# Antibody Fv mutations against Desulfobacter sulfite reductase

Target, sulfite reductase from Desulfobacter sp.: MPEVEFGGESFTVDEDGFIDSYDNWSDNWVNHVKGVEGIEELTDEHRLVIKILQEYYEKNGIAPMVRVLCKVTGFKLKHIYELFPSGPGKGACKMAGLPKPTGCV

Starting Fv, numbered sequentially along each chain: VH: EVQLVESGGGLVKPGGSLKLSCAASGFTFSGYGMSWVRQTPEKRLELVAHIKRGDGSTYYPDTVKGRFTISRDNAKNTLYLQMSSLKSEDTAMYYCTRNRMFAGGMNYWGQGTTLTVSS VL: DIVMTQSHKFMSTSVGDRVSITCKASQDINWSLAWYQQRPGQSPKLLIYSASLRYTGVPDRFTGSGSGTDFTFTISSVQAEDLAVYYCQQKYGNTWTFGGGTKLEIK

Predicted starting complex, target first:
């Protein structure tokens, strides 16, 4: 499996760039994905999306459906794409350290 | 309900050894990183060991490295701390803690078990 | 190791007051900062993680702010049950260190 290095930390990732284990998640991981996504500044809105994704996954063992994410954050899907150019799955879930989502998330 | 119950504390002479255990319940034990944190009589908190869920990597501060070993038995839902070459400065309340899945903090703490190292 | 400094060991306040507790890291730790509350006779309890994110069930009066090296924990309207020691903790590296604690006293 590929390795990514950022901020002196090494991360094992799958072929789509998702972290292989969520307990390796860190601020360096967030900043690595920030760079890949081309995000200039991480805002409180970015961190709210990450928080909701992580908390939902901790409770349920799966990522929330996009409709649920939008409802809980109060953000429209368009705004989530503005925050995460690759979208809620390949952008937000990846940054949050969730496993690669299956199906429509 | 998440529960963490420490055991194995006691009175030990300097140079001695002791093994602490933490029985975990109410969650999927293998899904979480676990730690031991001690609180000294001066109320200072110190991480003494951390073990990841994934590759089982362990981490120790220099103050205990080489003397303490954290381990886990996922089949028994039990976390361990083997301590050797104990010193008087190791006297503390020892807490078993569960990290958040995403390593953002220690969201559950046991009630602790006391180690006293004294002549 | 990363040294976490809480400059005030004690702070005295009254119910209803706003109080802020500071924590300084010896190096840039981004947002890798947690705040814990330890009430008398109890184990520590996580309040804030990632510098500003409230853990589940934590009242809105508890907020965290800052990044890099300078961090602040604020109680917007102190309640009697907020009598406790408050600890910051960095989680930037592999060995995580705590501040020395700030004891909040209610007069």
């Amino acid at each position: 499996m590929p390795e990514v290095e950022f901020g002196g930390e090494s991360f094992t990732v799958d072929e789509d760039g998702f972290i292989d284990s969520y307990d390796n998640w860190s601020d360096n991981w967030v900043n690595h994905v920030k760079g890949v996504e081309g995000i200039e500044e991480l805002t409180d809105e970015h961190r709210l999306v990450i928080k909701i994704l992580q908390e939902y996954y901790e409770k349920n063992g799966i990522a929330p459906m996009v409709r649920v994410l939008c409802k809980v954050t109060g953000f429209k899907l368009k705004h989530i794409y503005e925050l995460f150019p690759s979208g809620p799955g390949k952008g937000a879930c990846k940054m949050a350290g969730l496993p690669k989502p299956t199906g429509c998330v | 309900e998440v529960q963490l119950v420490e055991s194995g504390g006691g009175l030990v002479k300097p140079g001695g050894s002791l093994k602490l255990s933490c029985a975990a319940s109410g969650f999927t034990f293998s899904g979480y990183g676990m730690s031991w944190v001690r609180q000294t009589p001066e109320k200072r908190l110190e991480l003494v060991a951390h073990i990841k869920r994934g590759d089982g990597s362990t981490y120790y501060p220099d103050t205990v490295k080489g003397r303490f070993t954290i381990s886990r038995d996922n089949a028994k839902n039990t976390l361990y701390l083997q301590m050797s070459s104990l010193k008087s400065e190791d006297t503390a309340m020892y807490y078993c803690t569960r990290n958040r899945m995403f390593a953002g903090g220690m969201n559950y703490w046991g009630q602790g078990t006391t180690l006293t190292v004294s002549s | 190791d990363i040294v976490m400094t809480q400059s005030h060991k004690f702070m005295s306040t009254s119910v209803g007051d706003r109080v802020s507790i500071t924590c300084k890291a010896s190096q840039d730790i981004n947002w890798s900062l947690a705040w814990y509350q330890q009430r008398p006779g109890q184990s520590p309890k996580l309040l804030i993680y990632s510098a500003s994110l409230r853990y589940t069930g934590v009242p809105d009066r508890f907020t965290g702010s800052g990044s890099g090296t300078d961090f602040t924990f604020t109680i917007s309207s102190v309640q009697a049950e907020d009598l406790a020691v408050y600890y910051c903790q960095q989680k930037y590296g592999n060995t995580w260190t705590f501040g020395g604690g700030t004891k909040l006293e209610i007069k």

All structures and binding outcomes here were computed predictions, not measurements.

## Heavy arginine 100 to asparagine

Modeling suggested that, upon mutating heavy arginine 100 to asparagine, the binder lost affinity, so the starting design remained the baseline. In CDR-H3, Arg100 had formed a salt bridge with target Glu58, which the shorter, neutral Asn hardly reached. Heavy Phe102 also lost its packing against Glu58, and light Tyr49 its hydrogen bond to target Glu55. Heavy Arg98 took over the salt bridge, however, so lost charge pairing was at best a partial explanation.

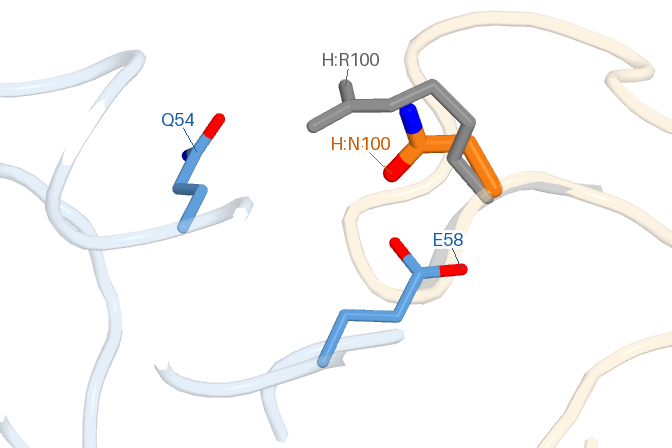
Heavy arginine 100 to asparagine near target Gln54 and Glu58, with the old side chain gray, the new one orange and target residues blue. Only one of the repeated predictions is pictured each time, with dashes for its possible hydrogen bonds; the description keeps to bonds found in a majority of the models.

## Light serine 52 to threonine

Binding with light serine 52 to threonine was predicted to hold, and the baseline was unchanged. Ser52 in CDR-L2 had only grazed target Arg47. Thr kept a hydroxyl and hydrogen-bonded to that arginine, but a surface hydrogen bond may gain little over the bonds to water it replaces.

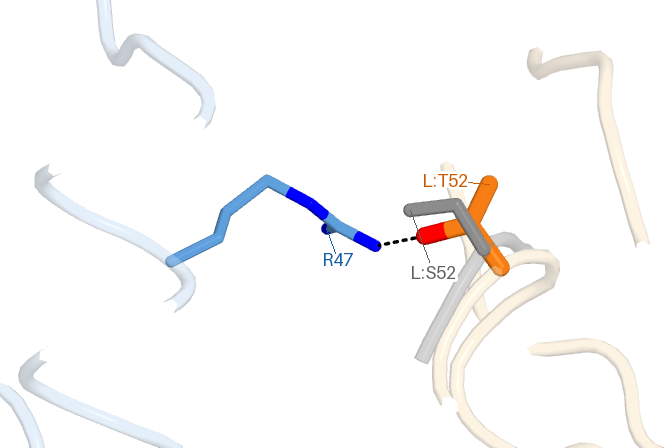
Light serine 52 to threonine beside target Arg47.

## Heavy glycine 54 to isoleucine, heavy phenylalanine 102 to threonine, light leucine 53 to tryptophan

Introducing these mutations sharply lowered predicted affinity and left no reliable model of the complex. Heavy Phe102 in CDR-H3 had packed against target Tyr22, Trp25, Gln54, Tyr57, Glu58, Ala96, Gly97 and Leu98, a largely aromatic and nonpolar pocket that a small Thr would probably underfill. The other mutations added bulk where heavy Gly54 had skimmed target Asp23 and light Leu53 had rested on target Lys51, so the loss could not be assigned to any one change.

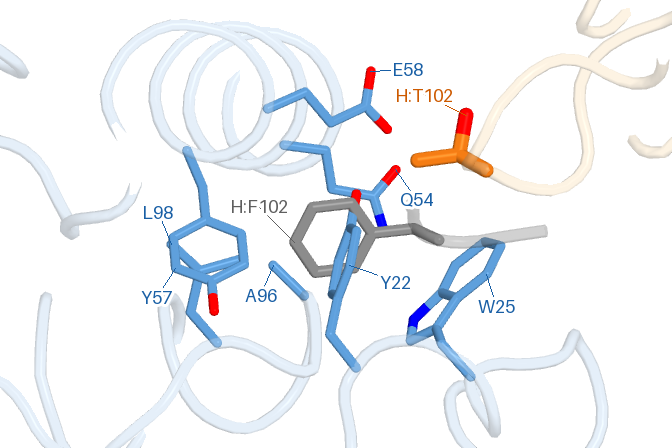
Heavy phenylalanine 102 to threonine among target Tyr22, Trp25, Gln54, Tyr57, Glu58, Ala96 and Leu98.

## Heavy glycine 31 to phenylalanine, lysine 52 to leucine and arginine 100 to alanine

These mutations likely made the Fv a looser binder than the baseline in the model. Phe31 in CDR-H1 kept the backbone hydrogen bond to target Tyr22. Lys52 in CDR-H2 had packed on target Asp23 and hydrogen-bonded to Asn24, whereas Leu, lacking the amine, only brushed Asp23. Neighboring heavy Arg53 lost its backbone bond to Asp23 too. Ala100 gave up the salt bridge to target Glu58, and heavy Arg98 again supplied one. The weakened hold around Asp23 was a plausible cause, though it was not isolated.

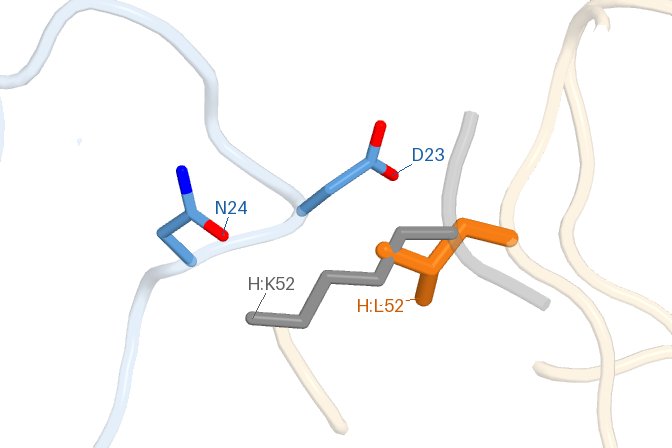
Heavy lysine 52 to leucine beside target Asp23 and Asn24.

## Light asparagine 30 to glycine

Modeling suggested that, upon mutating light asparagine 30 to glycine, the binder retained its affinity. The mutation was not kept. Asn30 in CDR-L1 had packed against target Asp27, and Gly made only marginal contact. The side chain appeared dispensable, perhaps because light Trp31 and Ser32 also held Asp27.

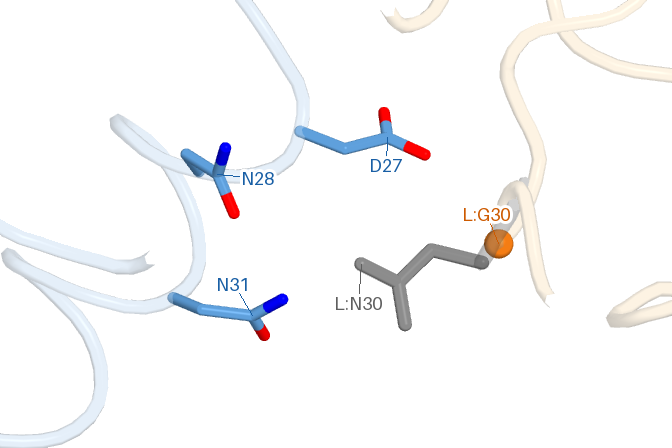
Light asparagine 30 to glycine near target Asp27, Asn28 and Asn31.

## Heavy methionine 101 to arginine

Binding with heavy methionine 101 to arginine was predicted to worsen greatly, and the Fv could no longer be placed with confidence. Met101 in CDR-H3 had lain against target Tyr22, Tyr57 and Glu58, with a backbone hydrogen bond to Glu58. Despite that nearby acid, the site seemed to favor a flexible nonpolar side chain, probably because a charged group is costly to strip of water.

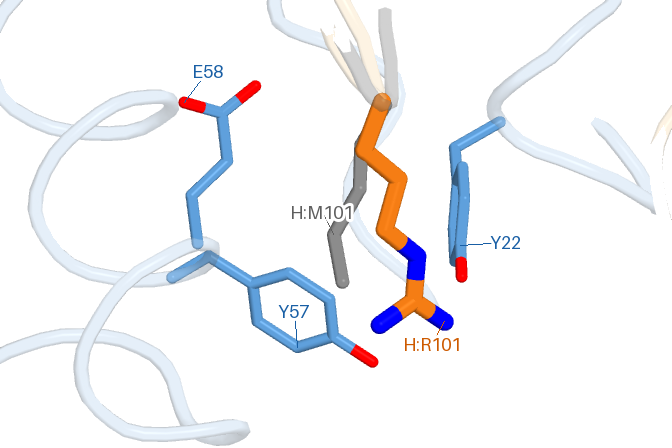
Heavy methionine 101 to arginine, overlaid on the baseline pose, with target Tyr22, Tyr57 and Glu58.

## Heavy glycine 31 to arginine, heavy phenylalanine 102 to lysine, light serine 32 to arginine

Introducing these positive charges lowered predicted affinity severely, with no dependable binding mode. Lys102 would have put a charge in the pocket that the Phe ring had filled. Light Ser32 in CDR-L1 had hydrogen-bonded to target Asp27, where a much longer Arg may not have fitted, and heavy Gly31 had bonded to target Tyr22 through its backbone. Their separate effects were unknown, but acidic residues on the target did not make added positive charge an automatic gain.

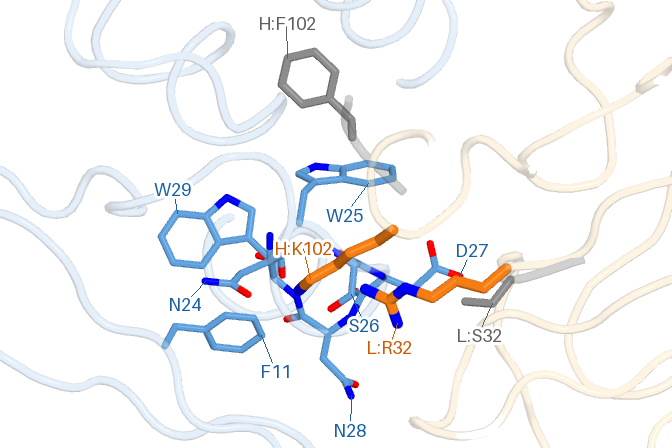
Heavy phenylalanine 102 to lysine and light serine 32 to arginine, overlaid on the baseline pose, with target Phe11 and Asn24 through Trp29.

## Heavy arginine 53 to lysine, heavy phenylalanine 102 to tyrosine, light serine 50 to glycine

This combination likely made the Fv a far looser binder than the baseline, and its modeled position was uncertain. Heavy Arg53 in CDR-H2 had engaged target Ser21, Tyr22 and Asp23, and light Ser50 in CDR-L2 had made a backbone hydrogen bond to target Arg47. Each change was chemically modest. The pocket may have lacked room or a partner for the hydroxyl of Tyr102, but the other mutations could also have contributed.

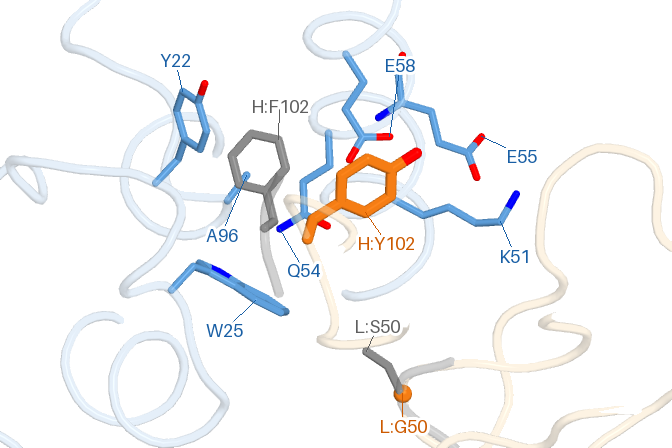
Heavy phenylalanine 102 to tyrosine and light serine 50 to glycine, overlaid on the baseline pose, with target Tyr22, Trp25, Lys51, Gln54, Glu55, Glu58 and Ala96.

## Heavy glycine 31 to isoleucine, heavy methionine 101 to arginine, light asparagine 30 to aspartate

Modeling suggested that, upon these mutations, the binder lost much of its affinity and had no well-defined placement. Heavy Arg101 had done the same alone, which was enough to account for the result. Light Asp30 might also have repelled target Asp27, and branched heavy Ile31 might have disturbed the backbone bond to target Tyr22, but neither effect could be separated out.

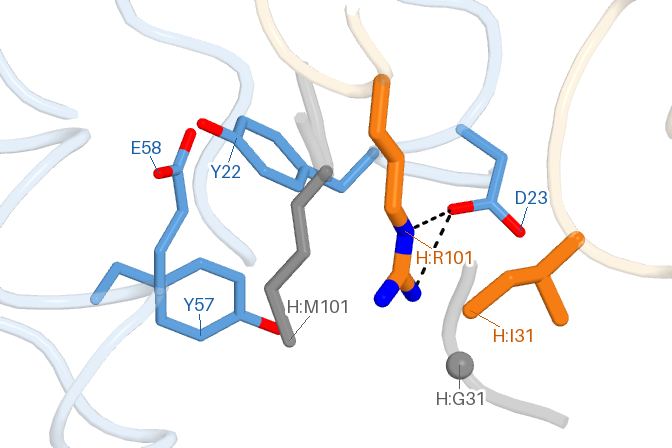
Heavy methionine 101 to arginine and glycine 31 to isoleucine near target Tyr22, Asp23, Tyr57 and Glu58.

## Heavy tyrosine 32 to asparagine

Binding with heavy tyrosine 32 to asparagine was predicted to worsen drastically, leaving no trustworthy complex. Tyr32 in CDR-H1 had made only slight contact with target Glu58, so its target contacts did not explain the loss. The aromatic ring may have supported the neighboring binding loops.

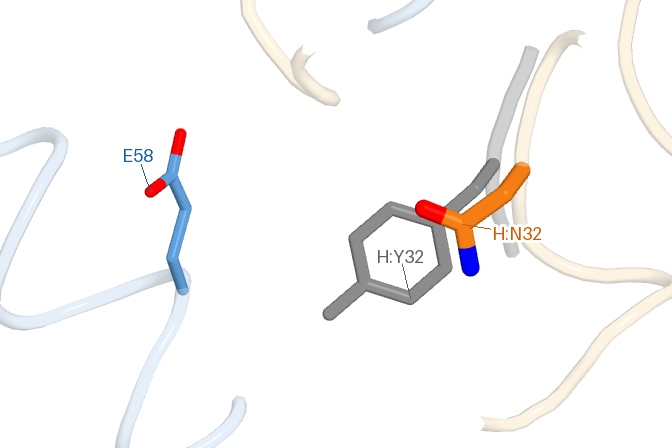
Heavy tyrosine 32 to asparagine beside target Glu58.

## Heavy arginine 53 to serine

Introducing heavy arginine 53 to serine kept predicted affinity about level, and the baseline stood. Ser lost the hydrogen bonds to target Ser21 and Tyr22 and the packing on Tyr22 and Asp23, but preserved the backbone bond to Asp23. The long side chain apparently mattered less than its contacts implied. The salt bridge to target Glu58 also passed from heavy Arg100 to Arg98.

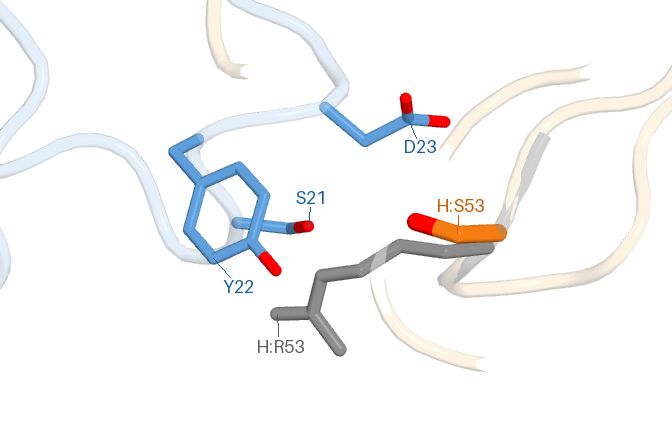
Heavy arginine 53 to serine beside target Ser21, Tyr22 and Asp23.

## Light asparagine 30 to histidine

Light asparagine 30 to histidine likely made the Fv neither tighter nor looser in the model, and it was not adopted. His packed on target Asp27 as Asn had. Around target Glu58, heavy Arg98 replaced Arg100 in the salt bridge, heavy Tyr32 gained a hydrogen bond and heavy Phe102 lost contact. With Gly also tolerated, light position 30 appeared fairly indifferent to size.

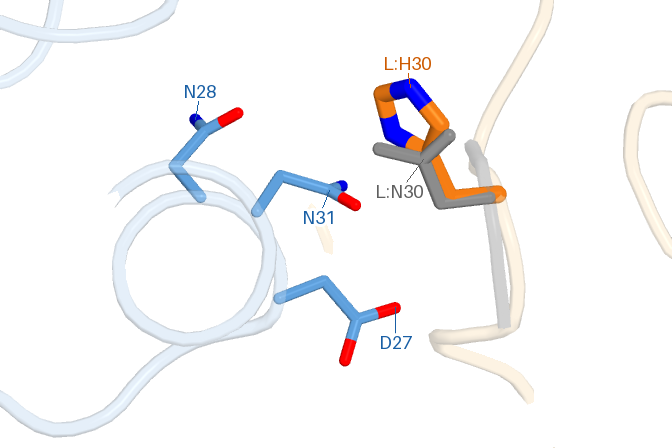
Light asparagine 30 to histidine near target Asp27, Asn28 and Asn31.

## Heavy phenylalanine 102 to glutamate

Modeling suggested that, upon mutating heavy phenylalanine 102 to glutamate, the binder suffered a large loss of affinity, with no credible bound arrangement. Here position 102 changed alone. Glu removed the ring that had packed against target Tyr22, Trp25 and Tyr57 and would have placed a negative charge near target Glu58. Lost packing, charge burial and repulsion could all have played a part.

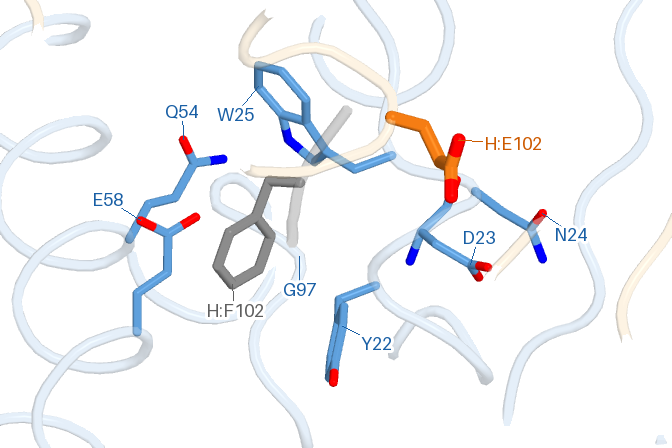
Heavy phenylalanine 102 to glutamate, overlaid on the baseline pose, with target Tyr22 through Trp25, Gln54, Glu58 and Gly97.

## Light glycine 93 to leucine

Binding with light glycine 93 to leucine was predicted to improve, and this mutant became the baseline. Gly93 in CDR-L3 had made no consistent target contact. Leu reached Glu9 on a target strand, probably extending the interface by covering the nonpolar stem of that side chain. Heavy Arg98 and Tyr32 gained bonds to target Glu58 as heavy Arg100 and Phe102 let go of it, and light Tyr49 lost its bond to target Glu55. Similar shifts had occurred without benefit, so the new packing was the likelier cause.

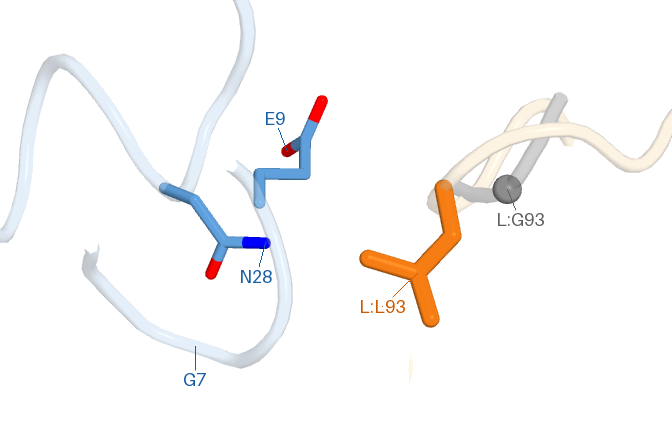
Light glycine 93 to leucine near target Gly7, Glu9 and Asn28.

## Heavy alanine 103 to threonine

Introducing heavy alanine 103 to threonine into the new baseline kept its predicted affinity about the same, and the mutant was set aside. Ala103 in CDR-H3 had lightly touched target Asp23 and Trp25, while Thr hydrogen-bonded to the Trp25 backbone. Light Tyr49 and Ser52 also gained hydrogen bonds, to target Glu55 and Arg47 respectively. Again, extra polar contacts brought no clear advantage.

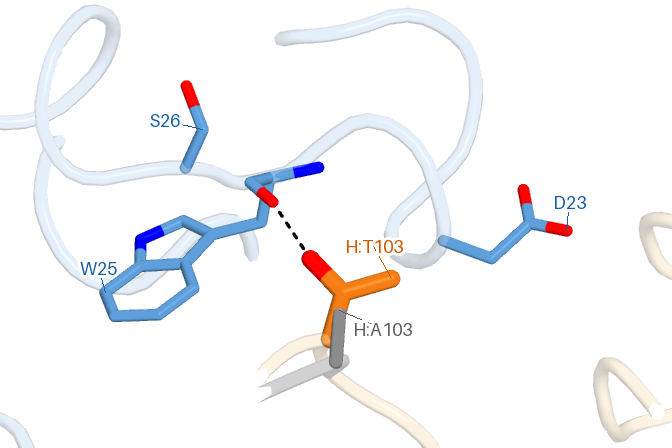
Heavy alanine 103 to threonine near target Asp23, Trp25 and Ser26.

## Heavy arginine 100 to glutamine, heavy alanine 103 to threonine, light leucine 53 to phenylalanine

These mutations likely made the Fv a tighter binder than the baseline in the model, and all three were carried forward with light Leu93. In CDR-L2, Leu53 had packed on target Lys51 alone, whereas Phe covered both Arg47 and Lys51. An aromatic face suits the long stems and positive ends of such residues.

Heavy Thr103 packed on target Trp25. Heavy Gln100 lost the hydrogen bond that Arg100 had made to target Gln54 in the baseline and only grazed Glu58. Heavy Met101 regained its backbone bond to Glu58, and light Tyr49 bonded to target Glu55 again, while light Arg54 lost a backbone bond to Lys51. Since Thr103 alone had been neutral, Phe53 was an attractive explanation, but Gln100 or the combination could have been responsible.

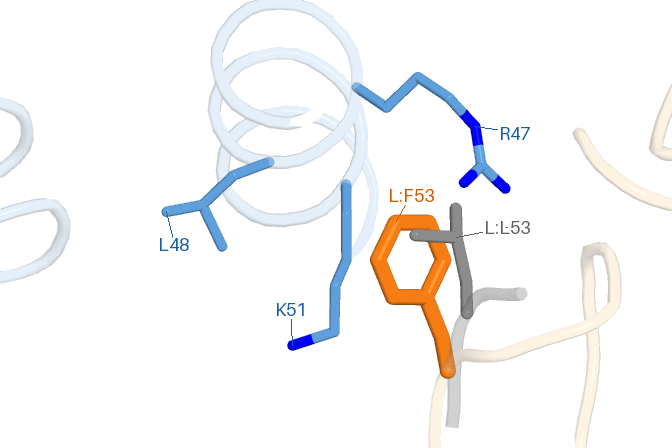
Light leucine 53 to phenylalanine beside target Arg47, Leu48 and Lys51.

## Heavy phenylalanine 102 to glutamine, light serine 32 to tyrosine, light tyrosine 49 to lysine

Modeling suggested that, upon these mutations, the binder lost affinity steeply and could not be positioned reliably. Polar Gln replaced the ring in the pocket, bulky Tyr replaced the small hydrogen-bond partner of target Asp27, and Lys replaced the framework Tyr that had bonded to target Glu55. The result matched every other mutant lacking Phe102, although the light-chain changes may have added to it.

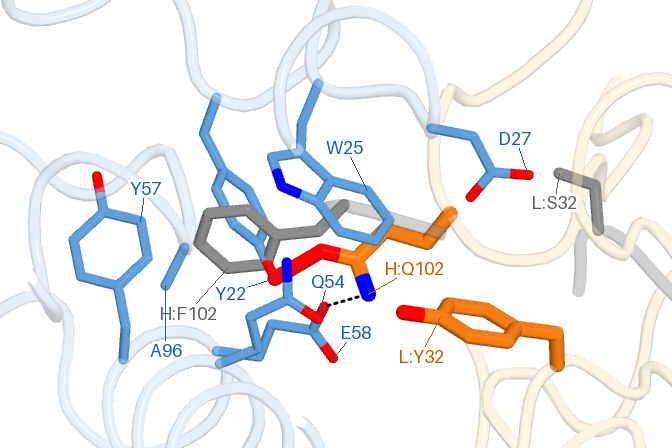
Heavy phenylalanine 102 to glutamine and light serine 32 to tyrosine with target Tyr22, Trp25, Asp27, Gln54, Tyr57, Glu58 and Ala96.

## Heavy tyrosine 32 to tryptophan, light serine 52 to proline, light phenylalanine 53 to aspartate

Binding with these mutations was predicted to worsen, so the baseline stayed. Heavy Trp32 packed on target Glu58 as Tyr had, but heavy Arg98 lost its salt bridge there. Light Asp53 still touched target Lys51, though it formed no salt bridge and gave up the packing on Arg47. Light Pro52 lost the faint contact with Arg47, and the backbone bonds from light Ser50 to Arg47 and light Trp31 to target Asp27 disappeared. Losing the ring and constraining CDR-L2 with proline were both plausible causes, but neither was tested alone.

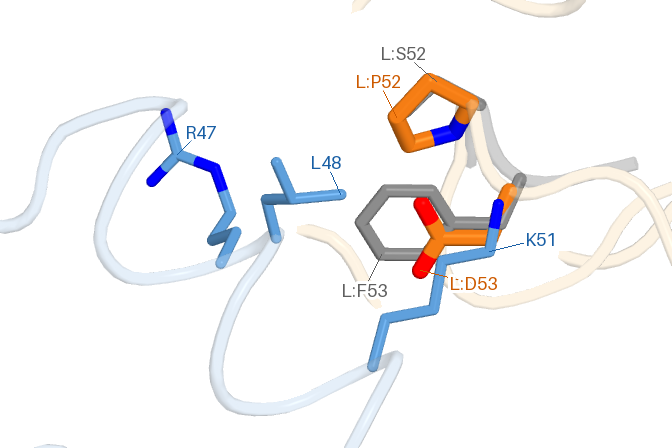
Light phenylalanine 53 to aspartate and serine 52 to proline beside target Arg47, Leu48 and Lys51.

## Final design and target preferences

The best design combined light glycine 93 to leucine and leucine 53 to phenylalanine with heavy arginine 100 to glutamine and alanine 103 to threonine. It was predicted to bind far better than the starting Fv, with a confidently modeled interface.

Final sequence: VH: EVQLVESGGGLVKPGGSLKLSCAASGFTFSGYGMSWVRQTPEKRLELVAHIKRGDGSTYYPDTVKGRFTISRDNAKNTLYLQMSSLKSEDTAMYYCTRNQMFTGGMNYWGQGTTLTVSS VL: DIVMTQSHKFMSTSVGDRVSITCKASQDINWSLAWYQQRPGQSPKLLIYSASFRYTGVPDRFTGSGSGTDFTFTISSVQAEDLAVYYCQQKYLNTWTFGGGTKLEIK

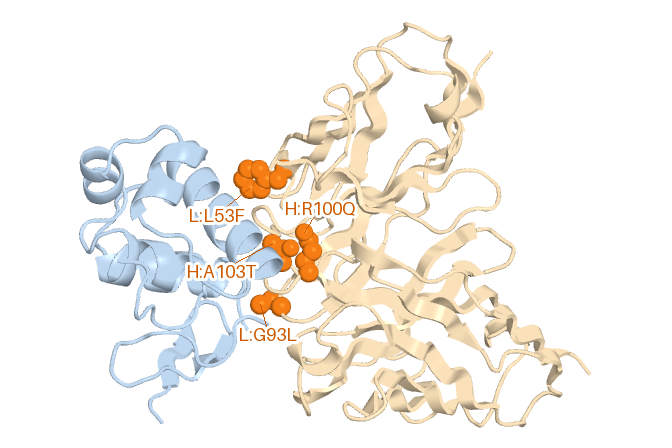
The final complex, with the target pale blue, the binder pale orange and side chains that differ from the start as orange spheres.

The predictions favored a nonpolar core in CDR-H3, with heavy Phe102 in the pocket lined by target Tyr22, Trp25, Tyr57 and Leu98, and heavy Met101 against Tyr22 and Tyr57. They also favored an aromatic at heavy 32, beside target Glu58. At the edges, they favored added packing from light Leu93 on target Glu9 and, less certainly, light Phe53 across target Arg47 and Lys51.

The best model also held polar contacts from heavy Lys52 to target Asn24, heavy Arg98 to Glu58, light Ser32 to Asp27 and light Tyr49 to Glu55, though none of these residues was mutated alone. Light 30 and 52 and heavy 53 and 103 tolerated the single changes tried, and extra hydrogen bonds by themselves offered little. Above all, the predictions argued against charge at heavy 101 or 102, a small polar residue at heavy 32, and giving up Phe102.